The binder covers a surface of SsrA-binding protein from Bacteroidota that is made of a basic stretch near the N-terminus, several loops, and a helix near the C-terminus where charged and hydrophobic side chains mingle. The binder itself is a 68-residue minibinder with three helices.

Target sequence: MSILNRKARFRYDFIEYYIAGIQLFGTEVKSIRQNKANIMESFCQMKHGELYSINMYIAEYKFGTNWNHSSRRERKLLLKKKELMKINKKLKNTGLTLIPIELFFNDKGYIKMKIALAKGKKIYDKRESLRKKDFLREVKRSLKFKNRI

Starting binder: QRLADATQEEIDRAEAFQREIIETDPAVRRVFEAQVRQLRRDNPEIPEEDAFELRIFFQLDFILELLQ

Folding the sequences together gives this model.
Amino acid sequence: MSILNRKARFRYDFIEYYIAGIQLFGTEVKSIRQNKANIMESFCQMKHGELYSINMYIAEYKFGTNWNHSSRRERKLLLKKKELMKINKKLKNTGLTLIPIELFFNDKGYIKMKIALAKGKKIYDKRESLRKKDFLREVKRSLKFKNRI
Amino acid sequence: QRLADATQEEIDRAEAFQREIIETDPAVRRVFEAQVRQLRRDNPEIPEEDAFELRIFFQLDFILELLQ
Repeated sequence: MSILNRKARFRYDFIEYYIAGIQLFGTEVKSIRQNKANIMESFCQMKHGELYSINMYIAEYKFGTNWNHSSRRERKLLLKKKELMKINKKLKNTGLTLIPIELFFNDKGYIKMKIALAKGKKIYDKRESLRKKDFLREVKRSLKFKNRI
Repeated sequence: QRLADATQEEIDRAEAFQREIIETDPAVRRVFEAQVRQLRRDNPEIPEEDAFELRIFFQLDFILELLQ
């Protein structure tokens, strides 16, 4: 069971991968087990020599009684010192970023995050808003037809 | 931001909805397939399978809103 950034491969060319630990609260672990998280809009950022996941969504755990986590809190990523130094050096290059790819449980049951050093790529989609409008019009027409019954 | 706030479950449901209506409604399918072809013309390096999936992805925000 894993939470995937299934669209990252369309947005980026991946250069290098790392496996990081991640500091989580018990309520976050429980929500991840229920597949109630989203990493597609998250990214990694270096702060004071440490690496953090930013904007990662983990839903509050429904059965958290006295305390629950903040859904989008920054979360520390755990990597070897040599890996952190390598990443920091490479992130100084313009156009490079560090993107979460997968949030998963390893063989010992610990939650890990696969992250990638990535270069953004352009996708050309002229008149995107007009195309979305055309598609939505046909979808809405189709739904009205089905609601006749 | 709706995509940023959606769970994996909600995203999966929105993708499944799109695939179903594209498969079952010829007018929807015709519009969608034309848009996939245009995406490939604008981005010739993208294989057809990836262009299909990218079109689905581009529409997630609107479909999530529609399904609310």

All structures here are computed, and every change in binding is a model's prediction, not a measurement. Mutations are always in the binder. Each mutant is built on and compared with the reference, the best design up to that point.

## Mutant 1: helices 1 and 2

What does E15K+Q35D do to the starting design? It is predicted to be severely damaging, and the binder can no longer be placed reliably. Glu15 formed a salt bridge with target Arg6, and Gln35 hydrogen-bonded to the backbone of target Arg131. Lysine probably repels Arg6, and the shorter aspartate may not reach that backbone, but their effects cannot be separated.

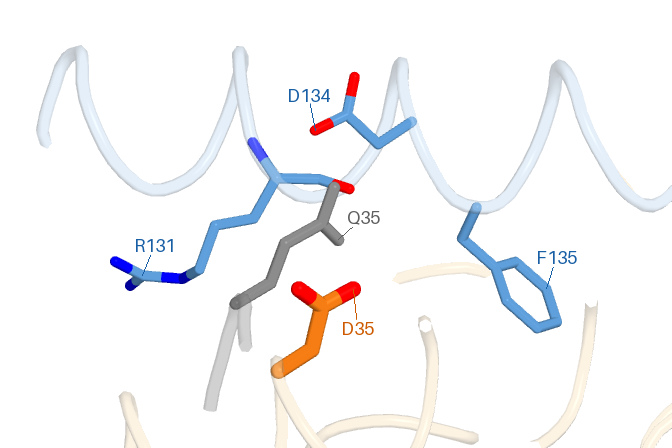
Q35D near target Arg131, Asp134 and Phe135, with the old side chain gray, the new one orange and target residues blue, as in all close-ups. Dashes in these pictures mark polar contacts in a single prediction; only those that persist from model to model count as bonds in the text.

## Mutant 2: position 38

How does Q38E fare in helix 2? The swap is predicted to be tolerated, with no real change. Gln38 rested against target Arg131, and glutamate turns that contact into a salt bridge. The charges match, yet this does not improve the design, so the reference stays.

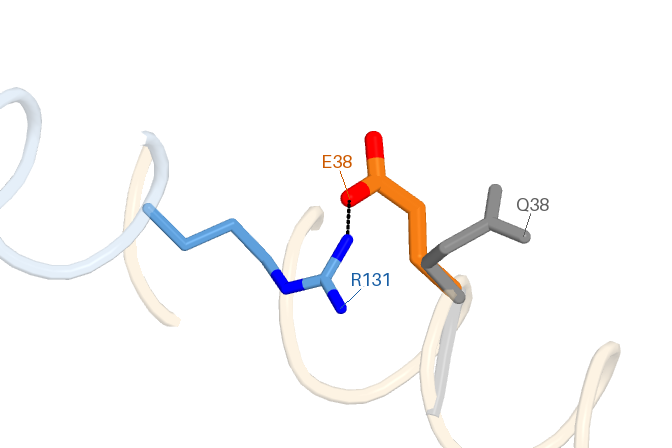
Q38E beside target Arg131.

## Mutant 3: position 57

What follows from F57M in helix 3? This mutation is predicted to be tolerated, neither helping nor hurting. Phe57 lay against target Lys7 and Met40, while methionine lies against Arg6 and Lys7. A flexible nonpolar chain seems an adequate substitute for the ring here, but it is not kept.

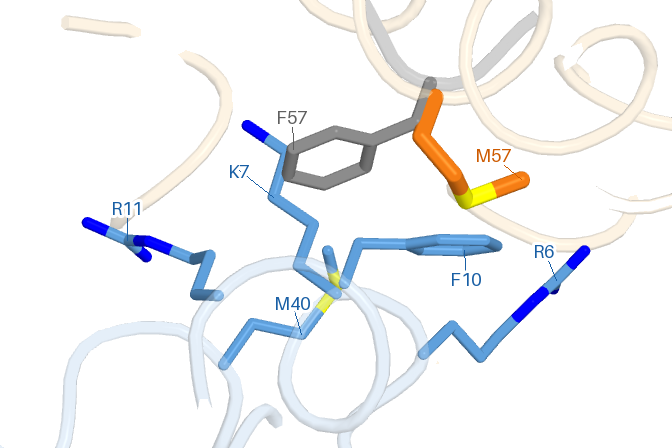
F57M among target Arg6, Lys7, Phe10, Arg11 and Met40.

## Mutant 4: positions 54 and 62

How does helix 3 respond to L54Y+F62I? The pair is predicted to be strongly advantageous and becomes the reference. Tyr54 keeps leucine's contacts with target Phe10 and Ile123 and adds a hydrogen bond to Asp125. Tyrosine plausibly suits this spot because it offers a ring to the nonpolar residues and a hydroxyl to the acid. Ile62 touches target Lys132 and Leu136, as phenylalanine did, and nearby binder Phe58 gains contact with target Lys7 and Phe10. Neither mutation can take sole credit.

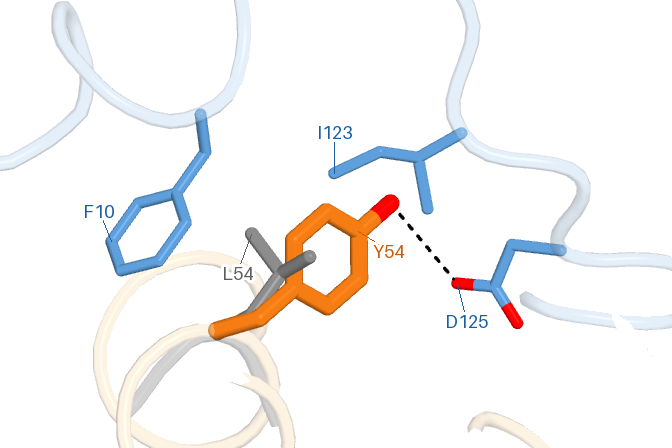
L54Y with target Phe10, Ile123 and Asp125.

## Mutant 5: positions 24 and 28

What about T24D+V28L, at the end of helix 1 and the start of helix 2? Together they are predicted to be damaging. Thr24 only grazed target Lys146, and aspartate finds no lasting partner. Leu28 meets target Phe135, Glu138 and Val139, as valine did, but binder Phe17 loses Val139 and binder Ala27 loses Glu138. The bulkier leucine may unsettle this patch.

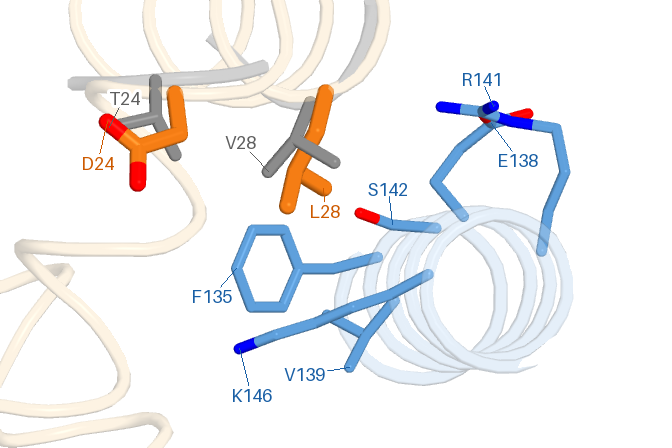
V28L and T24D near target Phe135, Glu138, Val139, Arg141, Ser142 and Lys146.

## Mutant 6: position 58

What does a hydroxyl do in F58Y, midway along helix 3? The prediction is that it is damaging. Phe58 nestled against target Lys7, Phe10 and Arg11. Tyrosine instead lies against target Glu128 and Lys132, hydrogen-bonding to Glu128, while binder Tyr54 loses its bond to target Asp125. The new polar contact apparently does not repay what is lost.

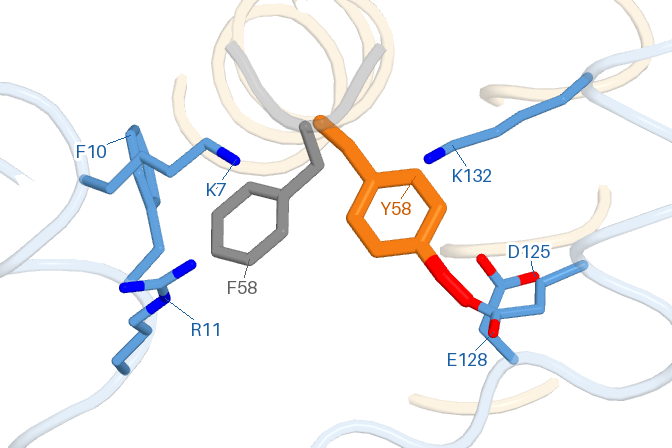
F58Y among target Lys7, Phe10, Arg11, Asp125, Glu128 and Lys132.

## Mutant 7: positions 18 and 57

How does F57M behave alongside a helix 1 mutation, in Q18L+F57M? This combination is predicted to be damaging. Leu18 settles against target Phe135, which glutamine only brushed, and Met57 adds target Lys7 to the ring's contact with Arg6. Binder Arg19, however, now sits near the like-charged Arg6. Repulsion may contribute, though the contacts give no clear explanation.

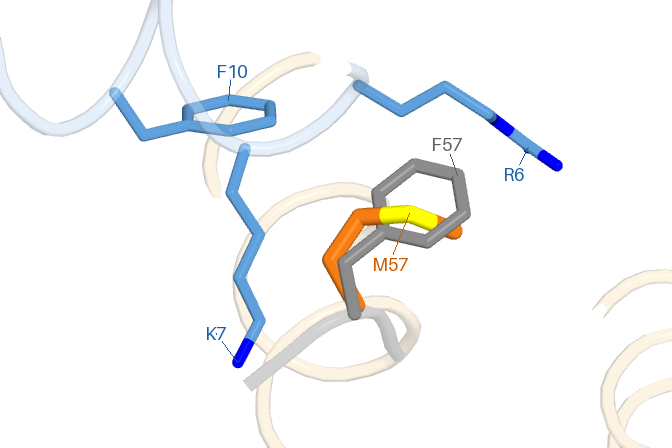
F57M beside target Arg6, Lys7 and Phe10.

## Mutant 8: positions 4 and 25

What happens in the loops with A4F+D25Q? A damaging effect is predicted. Phe4 retains alanine's contact with target Glu41 and its backbone bond to Arg72, and Gln25 still hydrogen-bonds to target Ser142. The losses lie elsewhere: binder Leu3 gives up its backbone bond to target Asn38, and binder Tyr54 its bond to target Asp125. The larger side chains may shift how the binder sits.

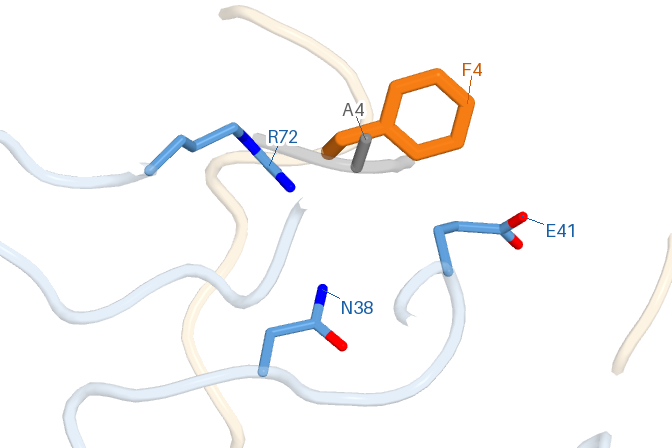
A4F near target Asn38, Glu41 and Arg72.

## Mutant 9: positions 54 and 57

What if a hydroxyl moves along helix 3, through Y54F+F57Y? The move is predicted to be damaging. Phe54 still touches target Phe10 and Ile123 but cannot hydrogen-bond to Asp125. Tyr57 keeps target Arg6 and also reaches Phe10. This fits a useful role for the Tyr54 hydroxyl, although the second mutation prevents a clean test.

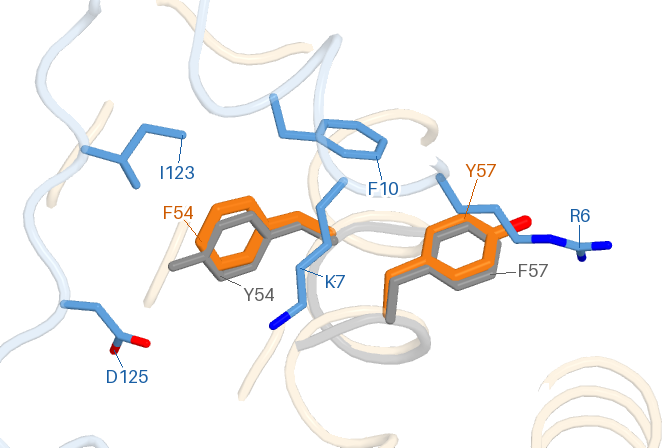
Y54F and F57Y with target Arg6, Lys7, Phe10, Ile123 and Asp125.

## Mutant 10: position 58

What is the effect of F58P? It is predicted to be severely damaging. The backbone bond to target Lys132 survives, but the ring's contacts with Lys7, Phe10 and Arg11 vanish. Proline also lacks the amide hydrogen that a helix relies on, so it may distort helix 3. Since tyrosine abandoned the same contacts, their loss is a likely cost in both mutants.

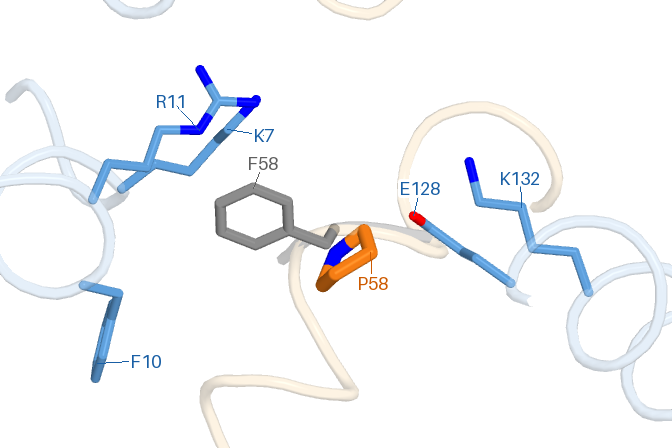
F58P among target Lys7, Phe10, Arg11, Glu128 and Lys132.

## Mutant 11: position 27

How does A27K fare at the start of helix 2? Lysine is predicted to be tolerated, leaving binding about the same. Ala27 touched target Glu138, whereas lysine lies along target Arg141, a like charge. Binder Asp25 gains a salt bridge to that arginine, perhaps offsetting the repulsion. The reference is unchanged.

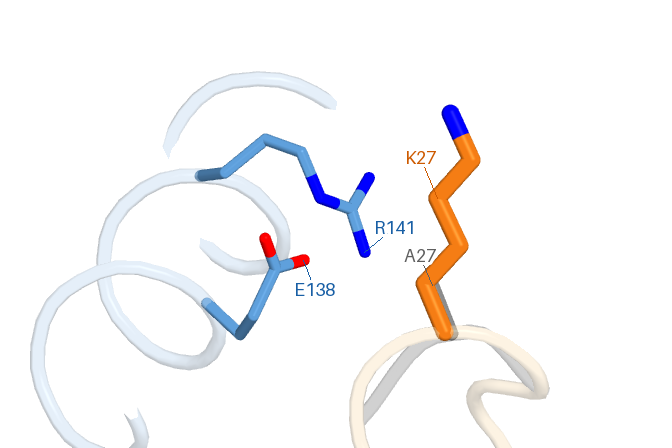
A27K near target Glu138 and Arg141.

## Mutant 12: positions 3 and 28

What comes of adding charges with L3E+V28K? They are predicted to be severely damaging, leaving no trustworthy model of the complex. Leu3, in the opening loop, lay against target Lys7 and Met40, and Val28 against target Phe135, Glu138 and Val139. Despite opposite charges nearby, both sites are partly hydrophobic, and burying a charge at either is probably costly.

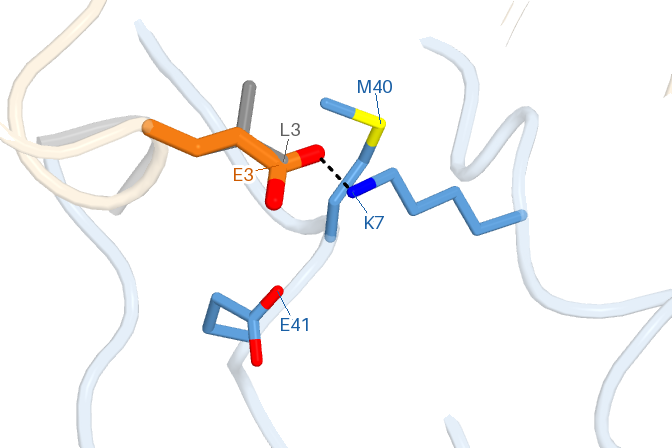
L3E beside target Lys7, Met40 and Glu41.

## Mutant 13: position 60

Does the conservative L60M in helix 3 matter? It is predicted to be damaging. Leu60 only skimmed target Met40, and methionine makes no persistent contact with the target. Binder Phe58 meanwhile loses target Phe10 and Arg11, so the effect may be indirect, through the seating of helix 3.

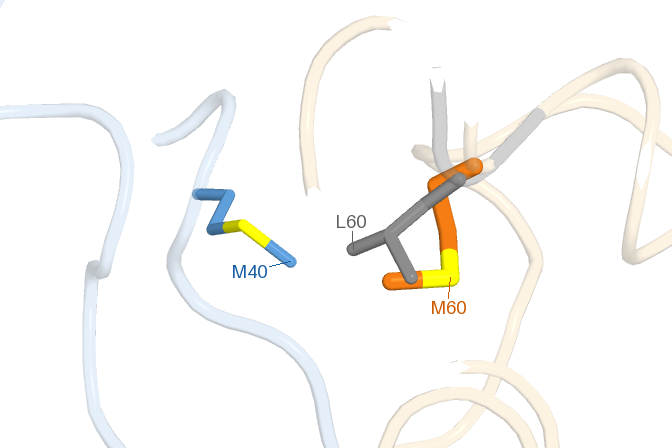
L60M near target Met40.

## Mutant 14: positions 8 and 53

How do the aromatics of Q8F+E53W perform in helices 1 and 3? The prediction marks them as damaging. Phe8 keeps glutamine's contacts with target Ile3, Asn35 and Ala37, but its ring cannot hydrogen-bond to the backbone of target Leu4. Trp53 touches target Phe10, as glutamate already did. The mutant thus loses a bond and gains no new partner, which may explain the decline.

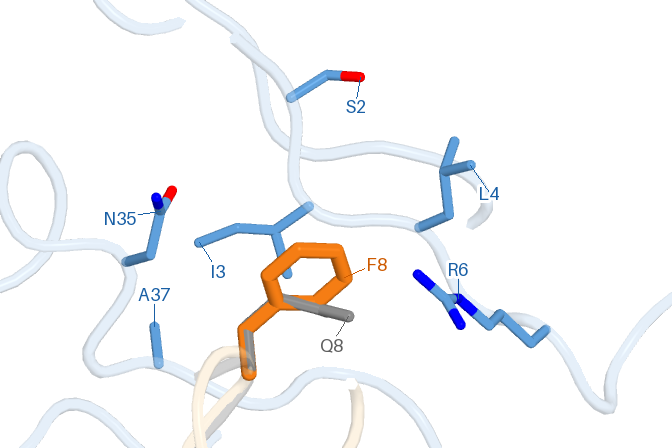
Q8F among target Ser2, Ile3, Leu4, Arg6, Asn35 and Ala37.

## Mutant 15: positions 57 and 59

What does F57P+Q59L do in helix 3? Severe damage is predicted, and the binder's position on the target becomes uncertain. Phe57 had leaned on target Arg6, and Gln59 on target Lys132 and Phe135. Because methionine was once tolerated at position 57, proline's strain on the helix is a likelier cause than loss of the ring, though Leu59 may contribute.

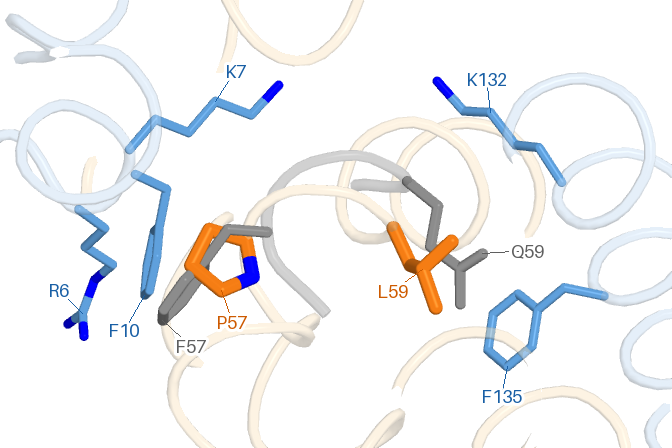
F57P and Q59L with target Arg6, Lys7, Phe10, Lys132 and Phe135.

## Mutant 16: position 38

How does Q38E fare on the reference that carries L54Y+F62I? Here it is predicted to be advantageous, and it joins the reference. Gln38 had only a glancing contact with target Arg131, and glutamate forms a salt bridge with it. The same bridge brought no benefit in the starting design. It may count for more now because the glutamine it replaces was doing less.

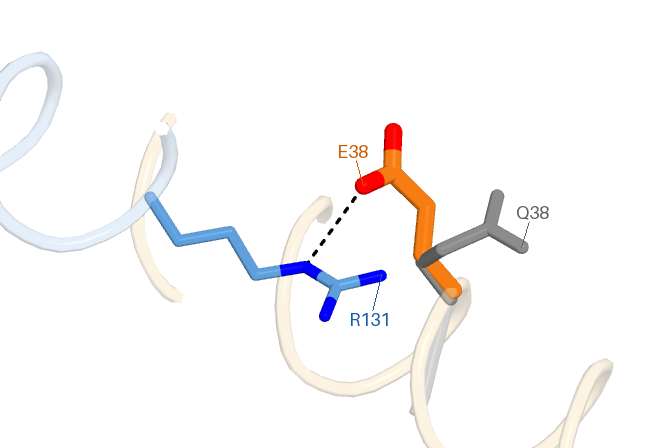
Q38E with target Arg131.

## Mutant 17: positions 38 and 58

What results from E38S+F58Y? This pair is predicted to be severely damaging. Serine replaces the salt bridge to target Arg131 with a hydrogen bond. Tyr58 again leaves target Lys7, Phe10 and Arg11 for Glu128 and Lys132, and binder Tyr54 again loses its bond to target Asp125. F58Y alone was milder on the previous reference, so the two costs probably add up.

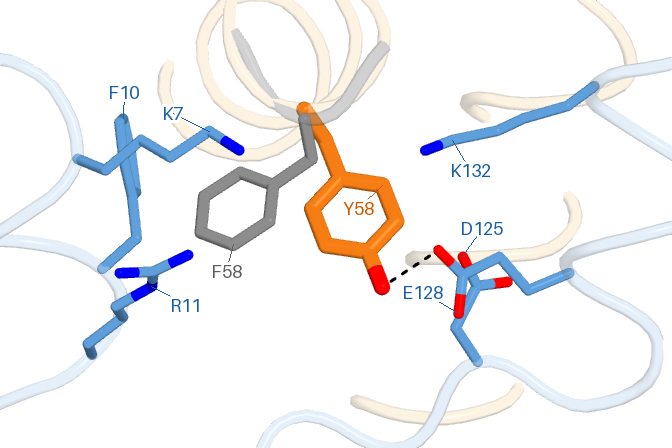
F58Y near target Lys7, Phe10, Arg11, Asp125, Glu128 and Lys132.

## Mutant 18: positions 38 and 57

What about E38Q+F57M? The mutant is predicted to be damaging. Back at position 38, glutamine hardly reaches target Arg131, while Met57 keeps target Arg6 and adds Phe10. The missing salt bridge is the likelier cause, given Mutant 16, but methionine has not been tested alone on this reference.

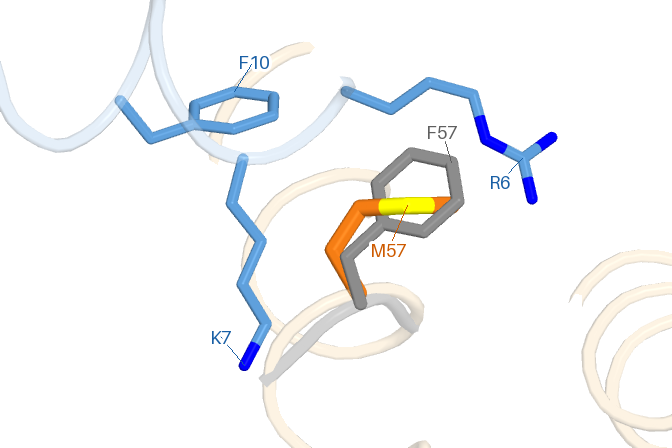
F57M with target Arg6, Lys7 and Phe10.

## Mutant 19: position 55

How does R55T in helix 3 compare? Threonine is predicted to be damaging. Arg55 lay along target Arg131, whereas the shorter side chain touches and hydrogen-bonds to target Arg127. Binder Tyr54 loses its bond to target Asp125, and binder Phe58 loses target Lys7. Arginine's long chain may help hold these neighbours in place.

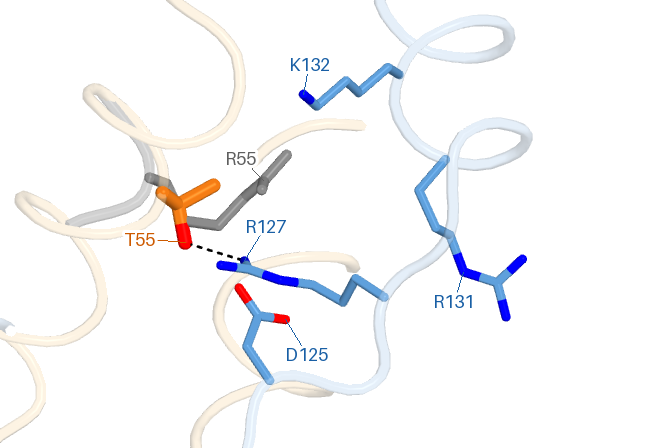
R55T among target Asp125, Arg127, Arg131 and Lys132.

## The resulting design

The best design overall is Mutant 16, carrying Q38E+L54Y+F62I. It is predicted to bind far better than the starting design, and its interface is modelled with confidence.

Final binder: QRLADATQEEIDRAEAFQREIIETDPAVRRVFEAQVRELRRDNPEIPEEDAFEYRIFFQLDIILELLQ

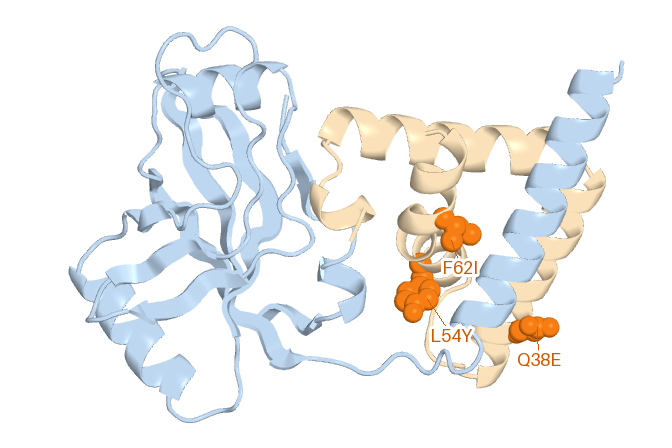
The whole final complex, with the target pale blue, the binder pale orange and side chains that differ from the start as orange spheres.

## What this target wants

The predictions favor a binder whose helix 3 covers the area around target Phe10 with aromatic rings. Position 54 does best with tyrosine, which spans target Phe10 and Ile123 and bonds to Asp125, and position 58 with phenylalanine against target Lys7, Phe10 and Arg11. A long arginine is favored at 55. Isoleucine fits at 62, beside target Leu136, though it was only tested together with Tyr54.

Along the target's C-terminal helix, the models place nonpolar binder residues Phe17, Ile21, Ile22, Val28 and Phe32 over Phe135 and Val139. The target's arginines take acidic partners: binder Asp12 and Glu15 for Arg6, and, once Tyr54 and Ile62 are present, Glu38 for Arg131. Binder Gln8 and Gln35 supply hydrogen bonds to the target backbone. Positions 27 and 57 appear more forgiving.

The predictions disfavor proline in helix 3, a hydroxyl on the ring at 58, and changes that displace Tyr54 or Phe58. Paired mutations also caution against charges at 3 and 28, a positive charge facing target Arg6, and extra bulk that finds no new partner.